# Side-chain chemistry at a minibinder interface with an MbtH-like protein

A surface that mixes exposed aromatic rings with charged and polar groups poses a chemical problem: a binder has to cover the rings without stripping water from polar atoms that then find no partner. The site examined here, on a bacterial MbtH-like domain-containing protein, was such a surface.

Target sequence: MPDPTLGAQDRCVVVVNGEGQYALWPEFAPPPAGWTPVHGPADRASCVAHVDAHWTDMRPLSLVDALD

Starting minibinder, 94 residues: SMILRRLARARTLRELRDVLREALSRMHNHSEEARRIVRMLLNEAEDFYREHPGGTVKPEIIREAGEWFYTVTARDGDRKLLSMAVPVRFLMNQ

In silico complex, binder last:
Amino acid sequence: MPDPTLGAQDRCVVVVNGEGQYALWPEFAPPPAGWTPVHGPADRASCVAHVDAHWTDMRPLSLVDALD
Amino acid sequence: SMILRRLARARTLRELRDVLREALSRMHNHSEEARRIVRMLLNEAEDFYREHPGGTVKPEIIREAGEWFYTVTARDGDRKLLSMAVPVRFLMNQ
């Protein structure tokens, strides 16, 4: 019997866009266009660790012009 | 919309969590997919805030493959805690 207290519905994949930006995306939905799965499905901690290990040039986070 | 503007201005995990709580409370007419994605982001923000109350966030609004996305990266010092993307259409009024 599955254990309902484990957040199986919180499993995610790591996706990467054409600009090399990483994000977590839920397992239950297909990744949107422009984002390619590269890790998972796995629990949150595994996905975060993957991003931390592979997205090394995200610093500094870009300050783009505000949409306002 | 007001919610998207507030998400784009969030600078702390606390602010992100608070705006996401409000966003989710207004999504009773949105698709199940949209509500589940926003709830997942809220759950992550709550978990990381509990463990890292001084955590900061860096939101961006980017265009990818013809669609706009709200992205957010959370950090505590040099440690990355969270990186997520949500289509802007899931955050707009339906």

The starting binder met the target through helix 3, three strands and a loop. Each candidate carried one edit to the binder and was compared with the current lead, which was initially the starting design. All structures and binding effects were computed, and would need to be confirmed by experiment.

## The strands and helix 3 against the target's aromatic residues

Under P87W, predicted binding to the target was far worse. In the current lead, P87 on binder strand 3 rested against target W25. The candidate could not be placed reliably on the target, so its new contacts were unknown. A plausible reading was that a space suited to the compact proline ring could not accept an indole.

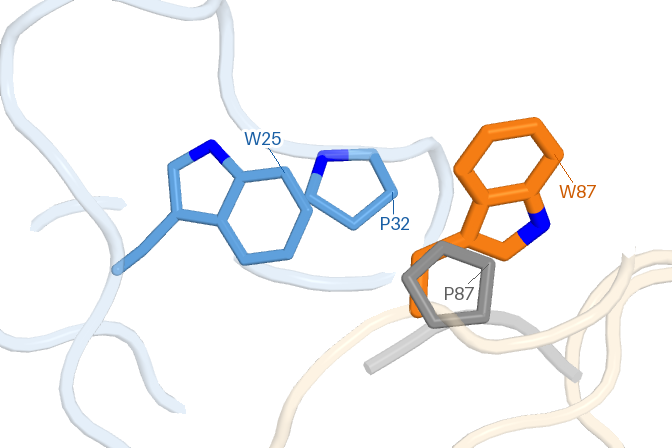
P87W laid onto the earlier design's pose, with the old side chain in gray, the new one in orange and target W25 and P32 in blue. Here and below, any dashes link polar atoms that lie close in one sampled model; the text follows the consensus of the predictions, so the two can differ.

Judged against the current lead, T73I conferred essentially no change in predicted binding. On strand 2, threonine touched target M58, while isoleucine reached both M58 and W55. Binder K80 also gained contact with target W55, but binder E64 lost its hydrogen bond to the backbone of target G18. These shifts may have offset one another, and the edit was not kept.

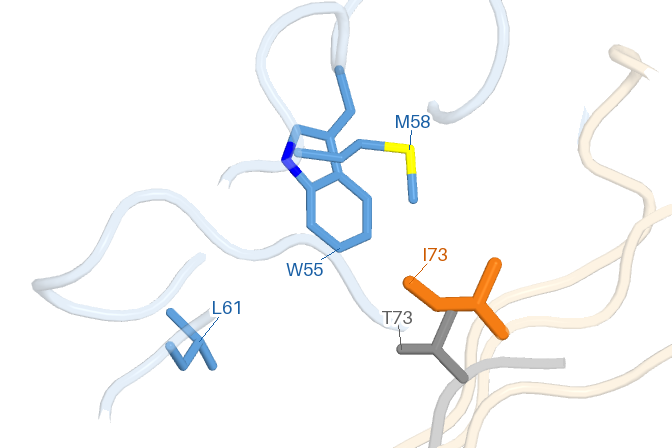
T73I beside target W55, M58 and L61.

For R36F, the computed binding outlook was negative. The arginine on helix 3 had lain against target F28, and the candidate gave no dependable binding geometry. Although two phenyl rings can pack well together, a rigid ring may have been unable to reproduce the approach of the flexible arginine.

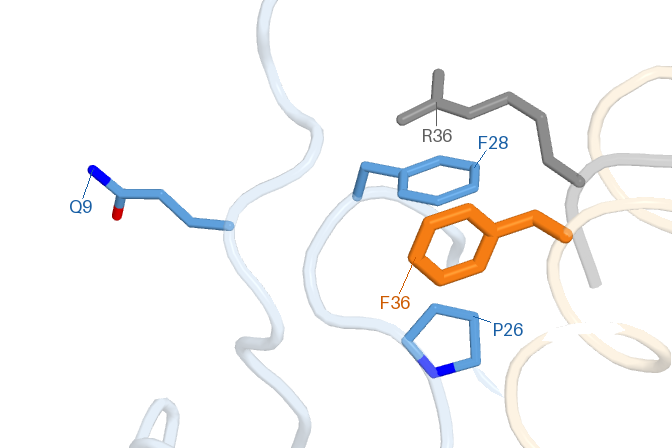
R36F with target Q9, P26 and F28.

Introducing A85D brought a large decline in predicted binding. The alanine methyl group on strand 3 had sat against target W35, and the position of the aspartate candidate remained uncertain. Burying a carboxylate beside a tryptophan would be expected to carry a heavy desolvation cost, and the extra size may also have mattered.

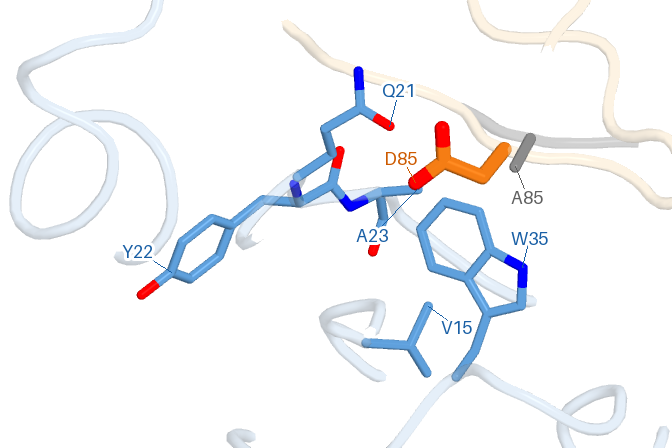
A85D laid onto the earlier design's pose, among target V15, Q21, Y22, A23 and W35.

What R75Y did to modelled binding, relative to the current lead, was reduce it. R75 on binder strand 2 had contacted target M58, a pairing that arginine's aliphatic stem can support while its charge stays in water. No trustworthy arrangement emerged with tyrosine, so the contacts did not establish a cause.

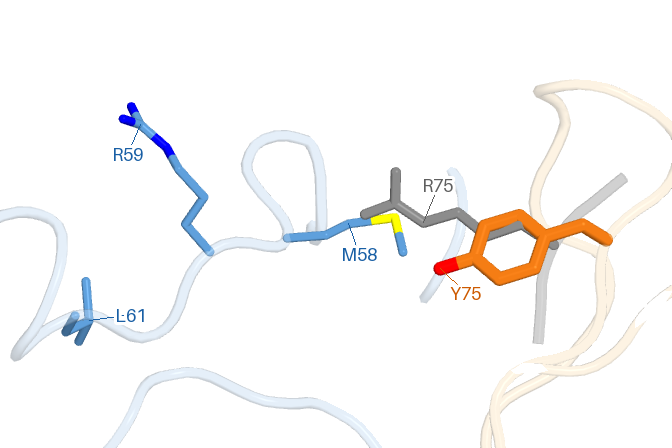
R75Y near target M58, R59 and L61.

## Strand 1, the adjoining loop and strand 3

Under A65N, binding was predicted to be worse. This binder loop residue had met target A33, alanine against alanine, and the candidate's placement was unresolved. The larger, polar amide may have fitted poorly where the two loops approached each other. The starting design remained the current lead.

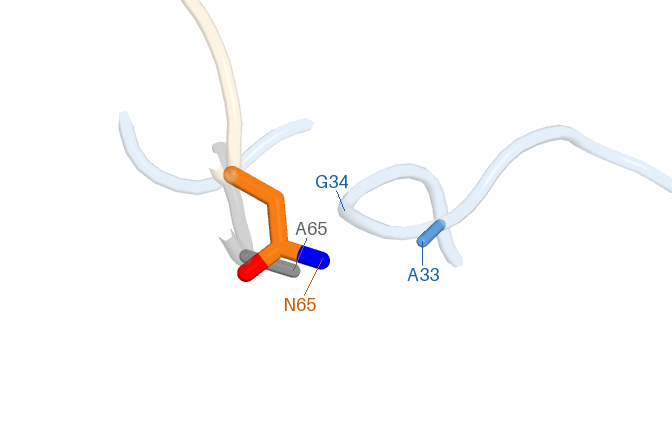
A65N opposite target A33 and G34.

Compared with the current lead, E64V conferred improved binding in the prediction. Glutamate on strand 1 had touched target N17 and G34 and hydrogen-bonded to the backbone of G18. Valine gave up that bond, retained the other contacts and added target W35. Elsewhere, binder E60 lost its hydrogen bond to target Q21, and binder T71 and T73 lost contact with target W35 and M58, respectively. Nonpolar packing on the indole, perhaps helped by valine's preference for strands, appeared to outweigh these losses. E64V was carried forward.

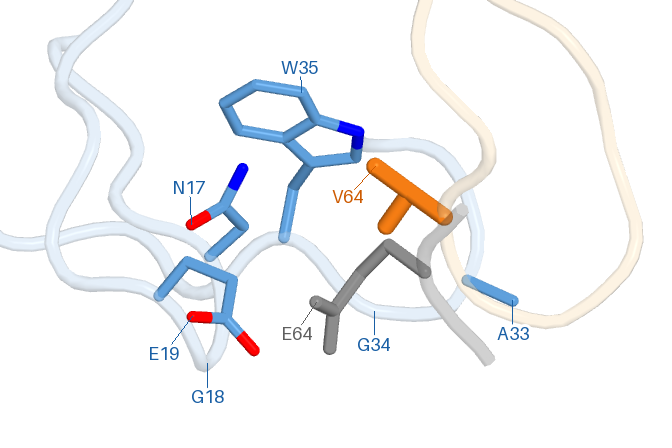
E64V with target N17, G18, E19, A33, G34 and W35.

The predicted outlook for A85Y was strongly negative. Whereas alanine had fitted against target W35, tyrosine yielded no credible complex. Since an acidic and an aromatic replacement both fared badly here, limited room was the simplest shared explanation.

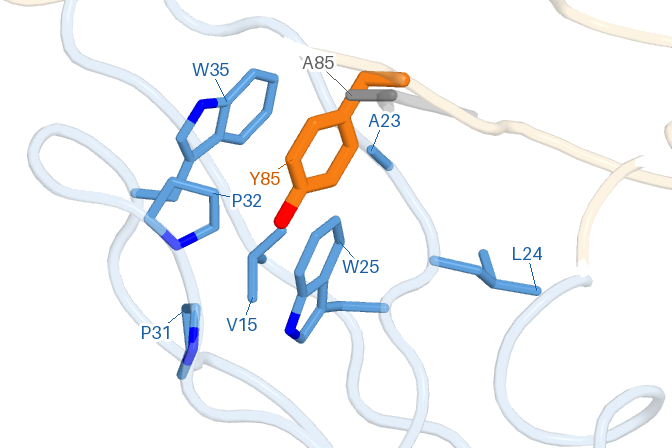
A85Y among target V15, A23, L24, W25, P31, P32 and W35.

Introducing M84G produced no appreciable shift in computed binding. Methionine on strand 3 had leaned on target L24, whereas glycine only grazed A23 and L24. Meanwhile, binder E60, T71 and T73 recovered their respective contacts with target Q21, W35 and M58. Either this compensated or the methionine had contributed little, and the edit was not adopted.

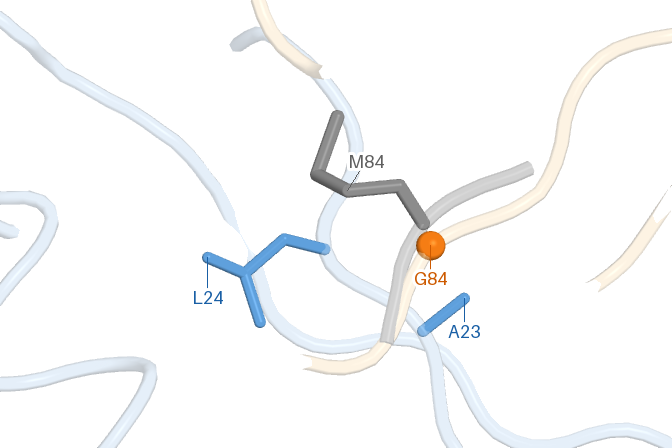
M84G next to target A23 and L24.

## The start of helix 3 and strand 2

What E33D did to predicted binding was improve it. The glutamate on helix 3 had contacted target A29; aspartate met target F28 instead, and binder M84 lost contact with target L24. Because the charge was unchanged, the benefit may have come from a shorter, less flexible side chain settling beside the ring. E33D joined E64V in the current lead.

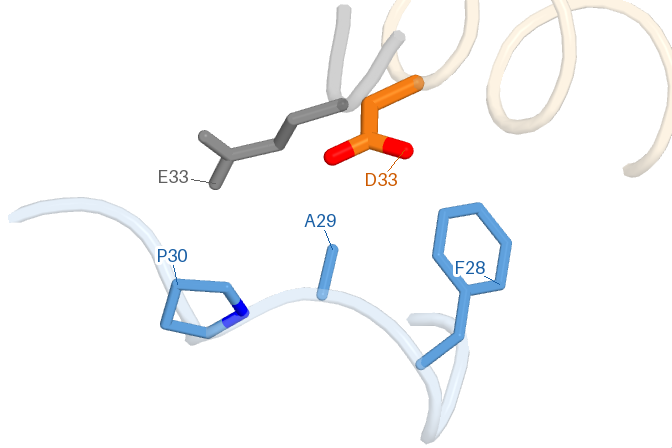
E33D alongside target F28, A29 and P30.

Under R39N, modelled binding was essentially unaffected. Arginine at this helix 3 position had no persistent partner on the target, while asparagine touched target P2 and L6. Chain ends are often mobile, which could explain why contacts near the target's N-terminus added little. The arginine was retained.

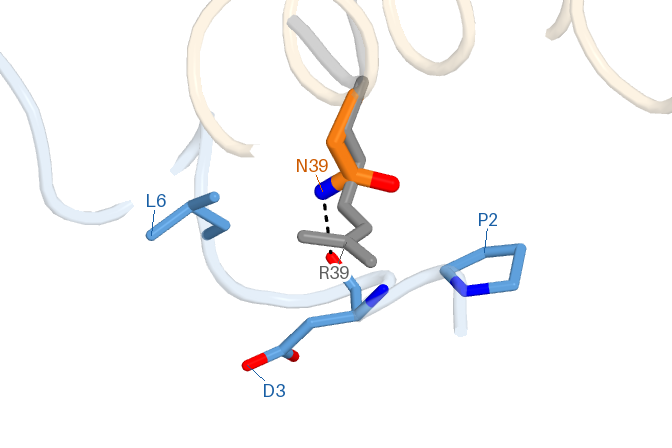
R39N with target P2, D3 and L6.

Judged against the current lead, T71L conferred better predicted binding. The threonine on strand 2 had no consistent target contact at this stage, whereas leucine reached target Q21. A longer nonpolar side chain can cover the methylene groups of a glutamine, and it probably filled space that threonine had left open. T71L was carried forward with E33D/E64V.

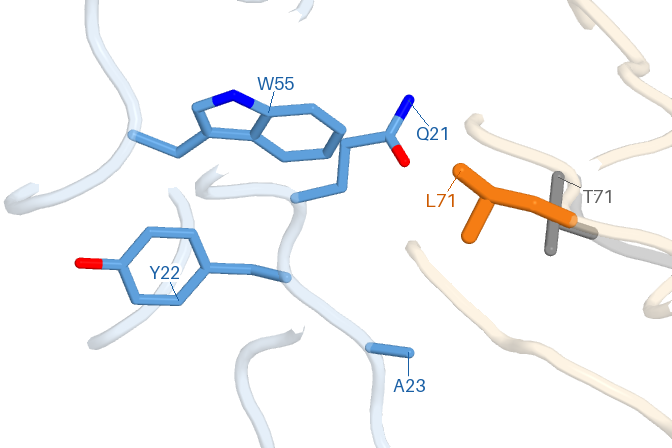
T71L near target Q21, Y22, A23 and W55.

## Along helix 3 and across to strand 2

For I37R, the modelled binding outlook was negative. Isoleucine on helix 3 had lain against target W25 and F28. Arginine kept W25 but contacted P26 in place of F28; binder D33 also lost target F28, although binder M40 gained it. A charged group was presumably a poor substitute for a branched hydrocarbon against these rings, and isoleucine stayed.

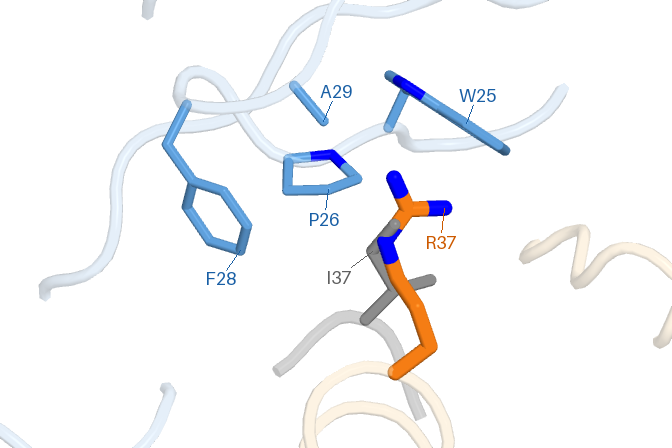
I37R with target W25, P26, F28 and A29.

Introducing D47E left predicted binding about where it was. Aspartate on helix 3 had formed a salt bridge with target R44, while the longer glutamate held no lasting contact. The result suggested that this ion pair was worth little, as is common when water competes for both charges. The edit was not kept.

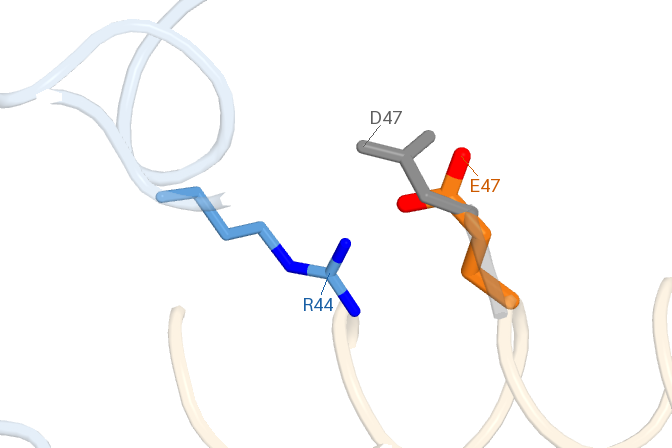
D47E and target R44.

What T73L did to computed binding, relative to the current lead, was essentially nothing. Threonine on strand 2 by then touched target W55 and M58. Leucine touched only M58, and binder E60 regained its hydrogen bond to target Q21. Together with T73I, this implied that extra hydrocarbon offered no net advantage here, and threonine was retained.

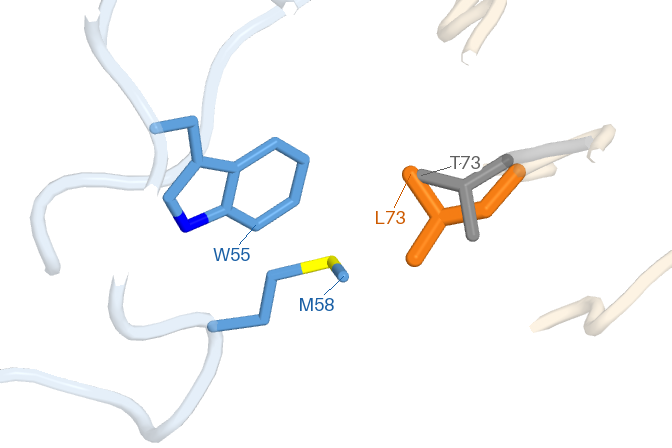
T73L beside target W55 and M58.

Under F48N, predicted binding to the target was better. Phenylalanine on helix 3 had touched target R44 in the starting design but had no stable target contact in the current lead, and asparagine made none either. The contacts therefore did not explain the gain, though an indirect effect on the helix or its surface was possible. F48N was carried forward.

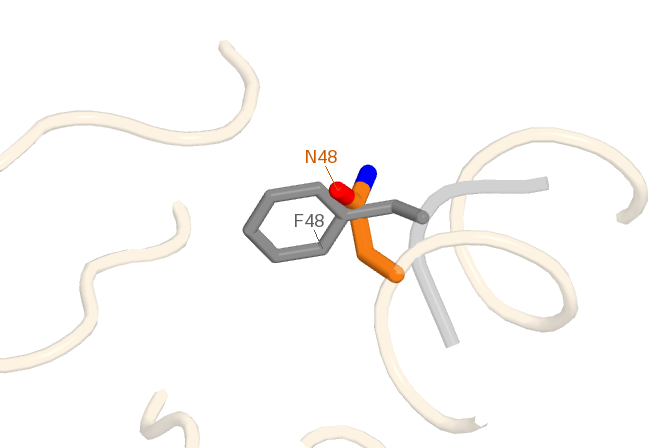
F48N, with no target residue close enough to be drawn.

Set against the current lead, R36N conferred no real change in expected binding. Asparagine on helix 3 contacted target F28, just as arginine had. Given the earlier result with phenylalanine, this position seemed to accept polar side chains of different lengths, without needing a positive charge. The edit was not adopted.

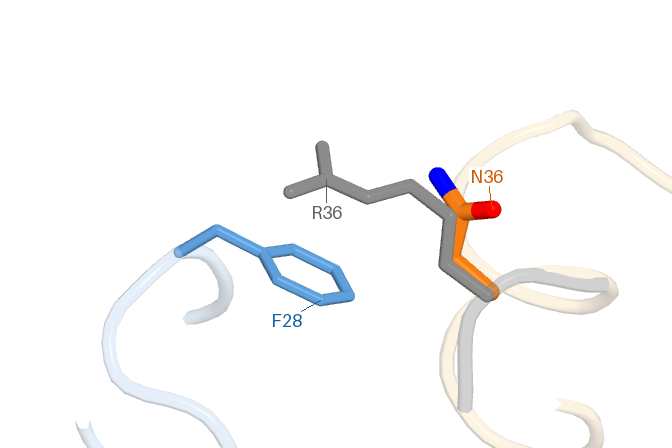
R36N next to target F28.

## The assembled interface

The best design overall carried E33D/F48N/E64V/T71L and was predicted to bind far better than the starting design, with a confidently modelled interface.

Its sequence: SMILRRLARARTLRELRDVLREALSRMHNHSEDARRIVRMLLNEAEDNYREHPGGTVKPEIIRVAGEWFYLVTARDGDRKLLSMAVPVRFLMNQ

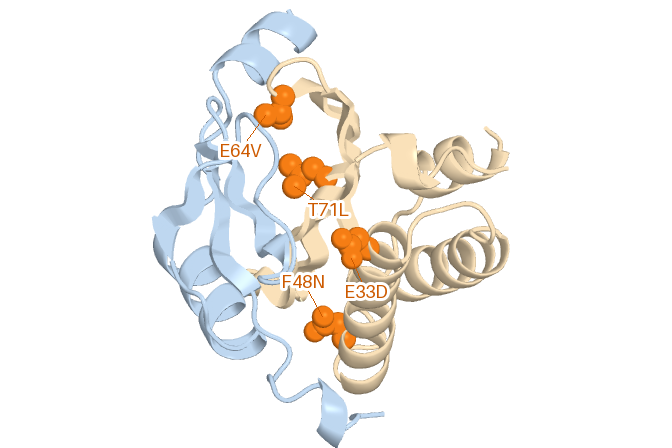
The whole final complex, with the target in pale blue, the binder in pale orange and side chains that differ from the start as orange spheres.

The predictions favored closely fitted nonpolar side chains over the target's aromatic residues. Binder I62, V64, F69 and A85 gathered around target W35, binder I37 and P87 covered target W25, and binder I37 and M40 met target P26. Valine was preferred to glutamate at binder position 64, and leucine to threonine at position 71, opposite target Q21. Beside target F28, the predictions favored a short aspartate at binder position 33 and accepted either arginine or asparagine at 36. They also preferred asparagine to phenylalanine at binder position 48, for reasons that remained unclear.

Polar contacts completed the modelled interface, although no edit tested them. Binder S83 hydrogen-bonded to the backbone of target Y22 and L24, binder K80 to target D52 and the backbone of W55, and binder E44 formed a salt bridge with target R44. The edits tried at binder positions 39, 47, 73 and 84 made little predicted difference.

The changes to avoid in the binder, on these predictions, were bulk or charge at A85, a large ring at P87, a larger polar group at A65, arginine at I37, and the aromatic replacements tried at R36 and R75. Overall, the predictions favored a binder that stayed compact at positions 65, 85 and 87 and presented branched aliphatic side chains at 37, 64 and 71.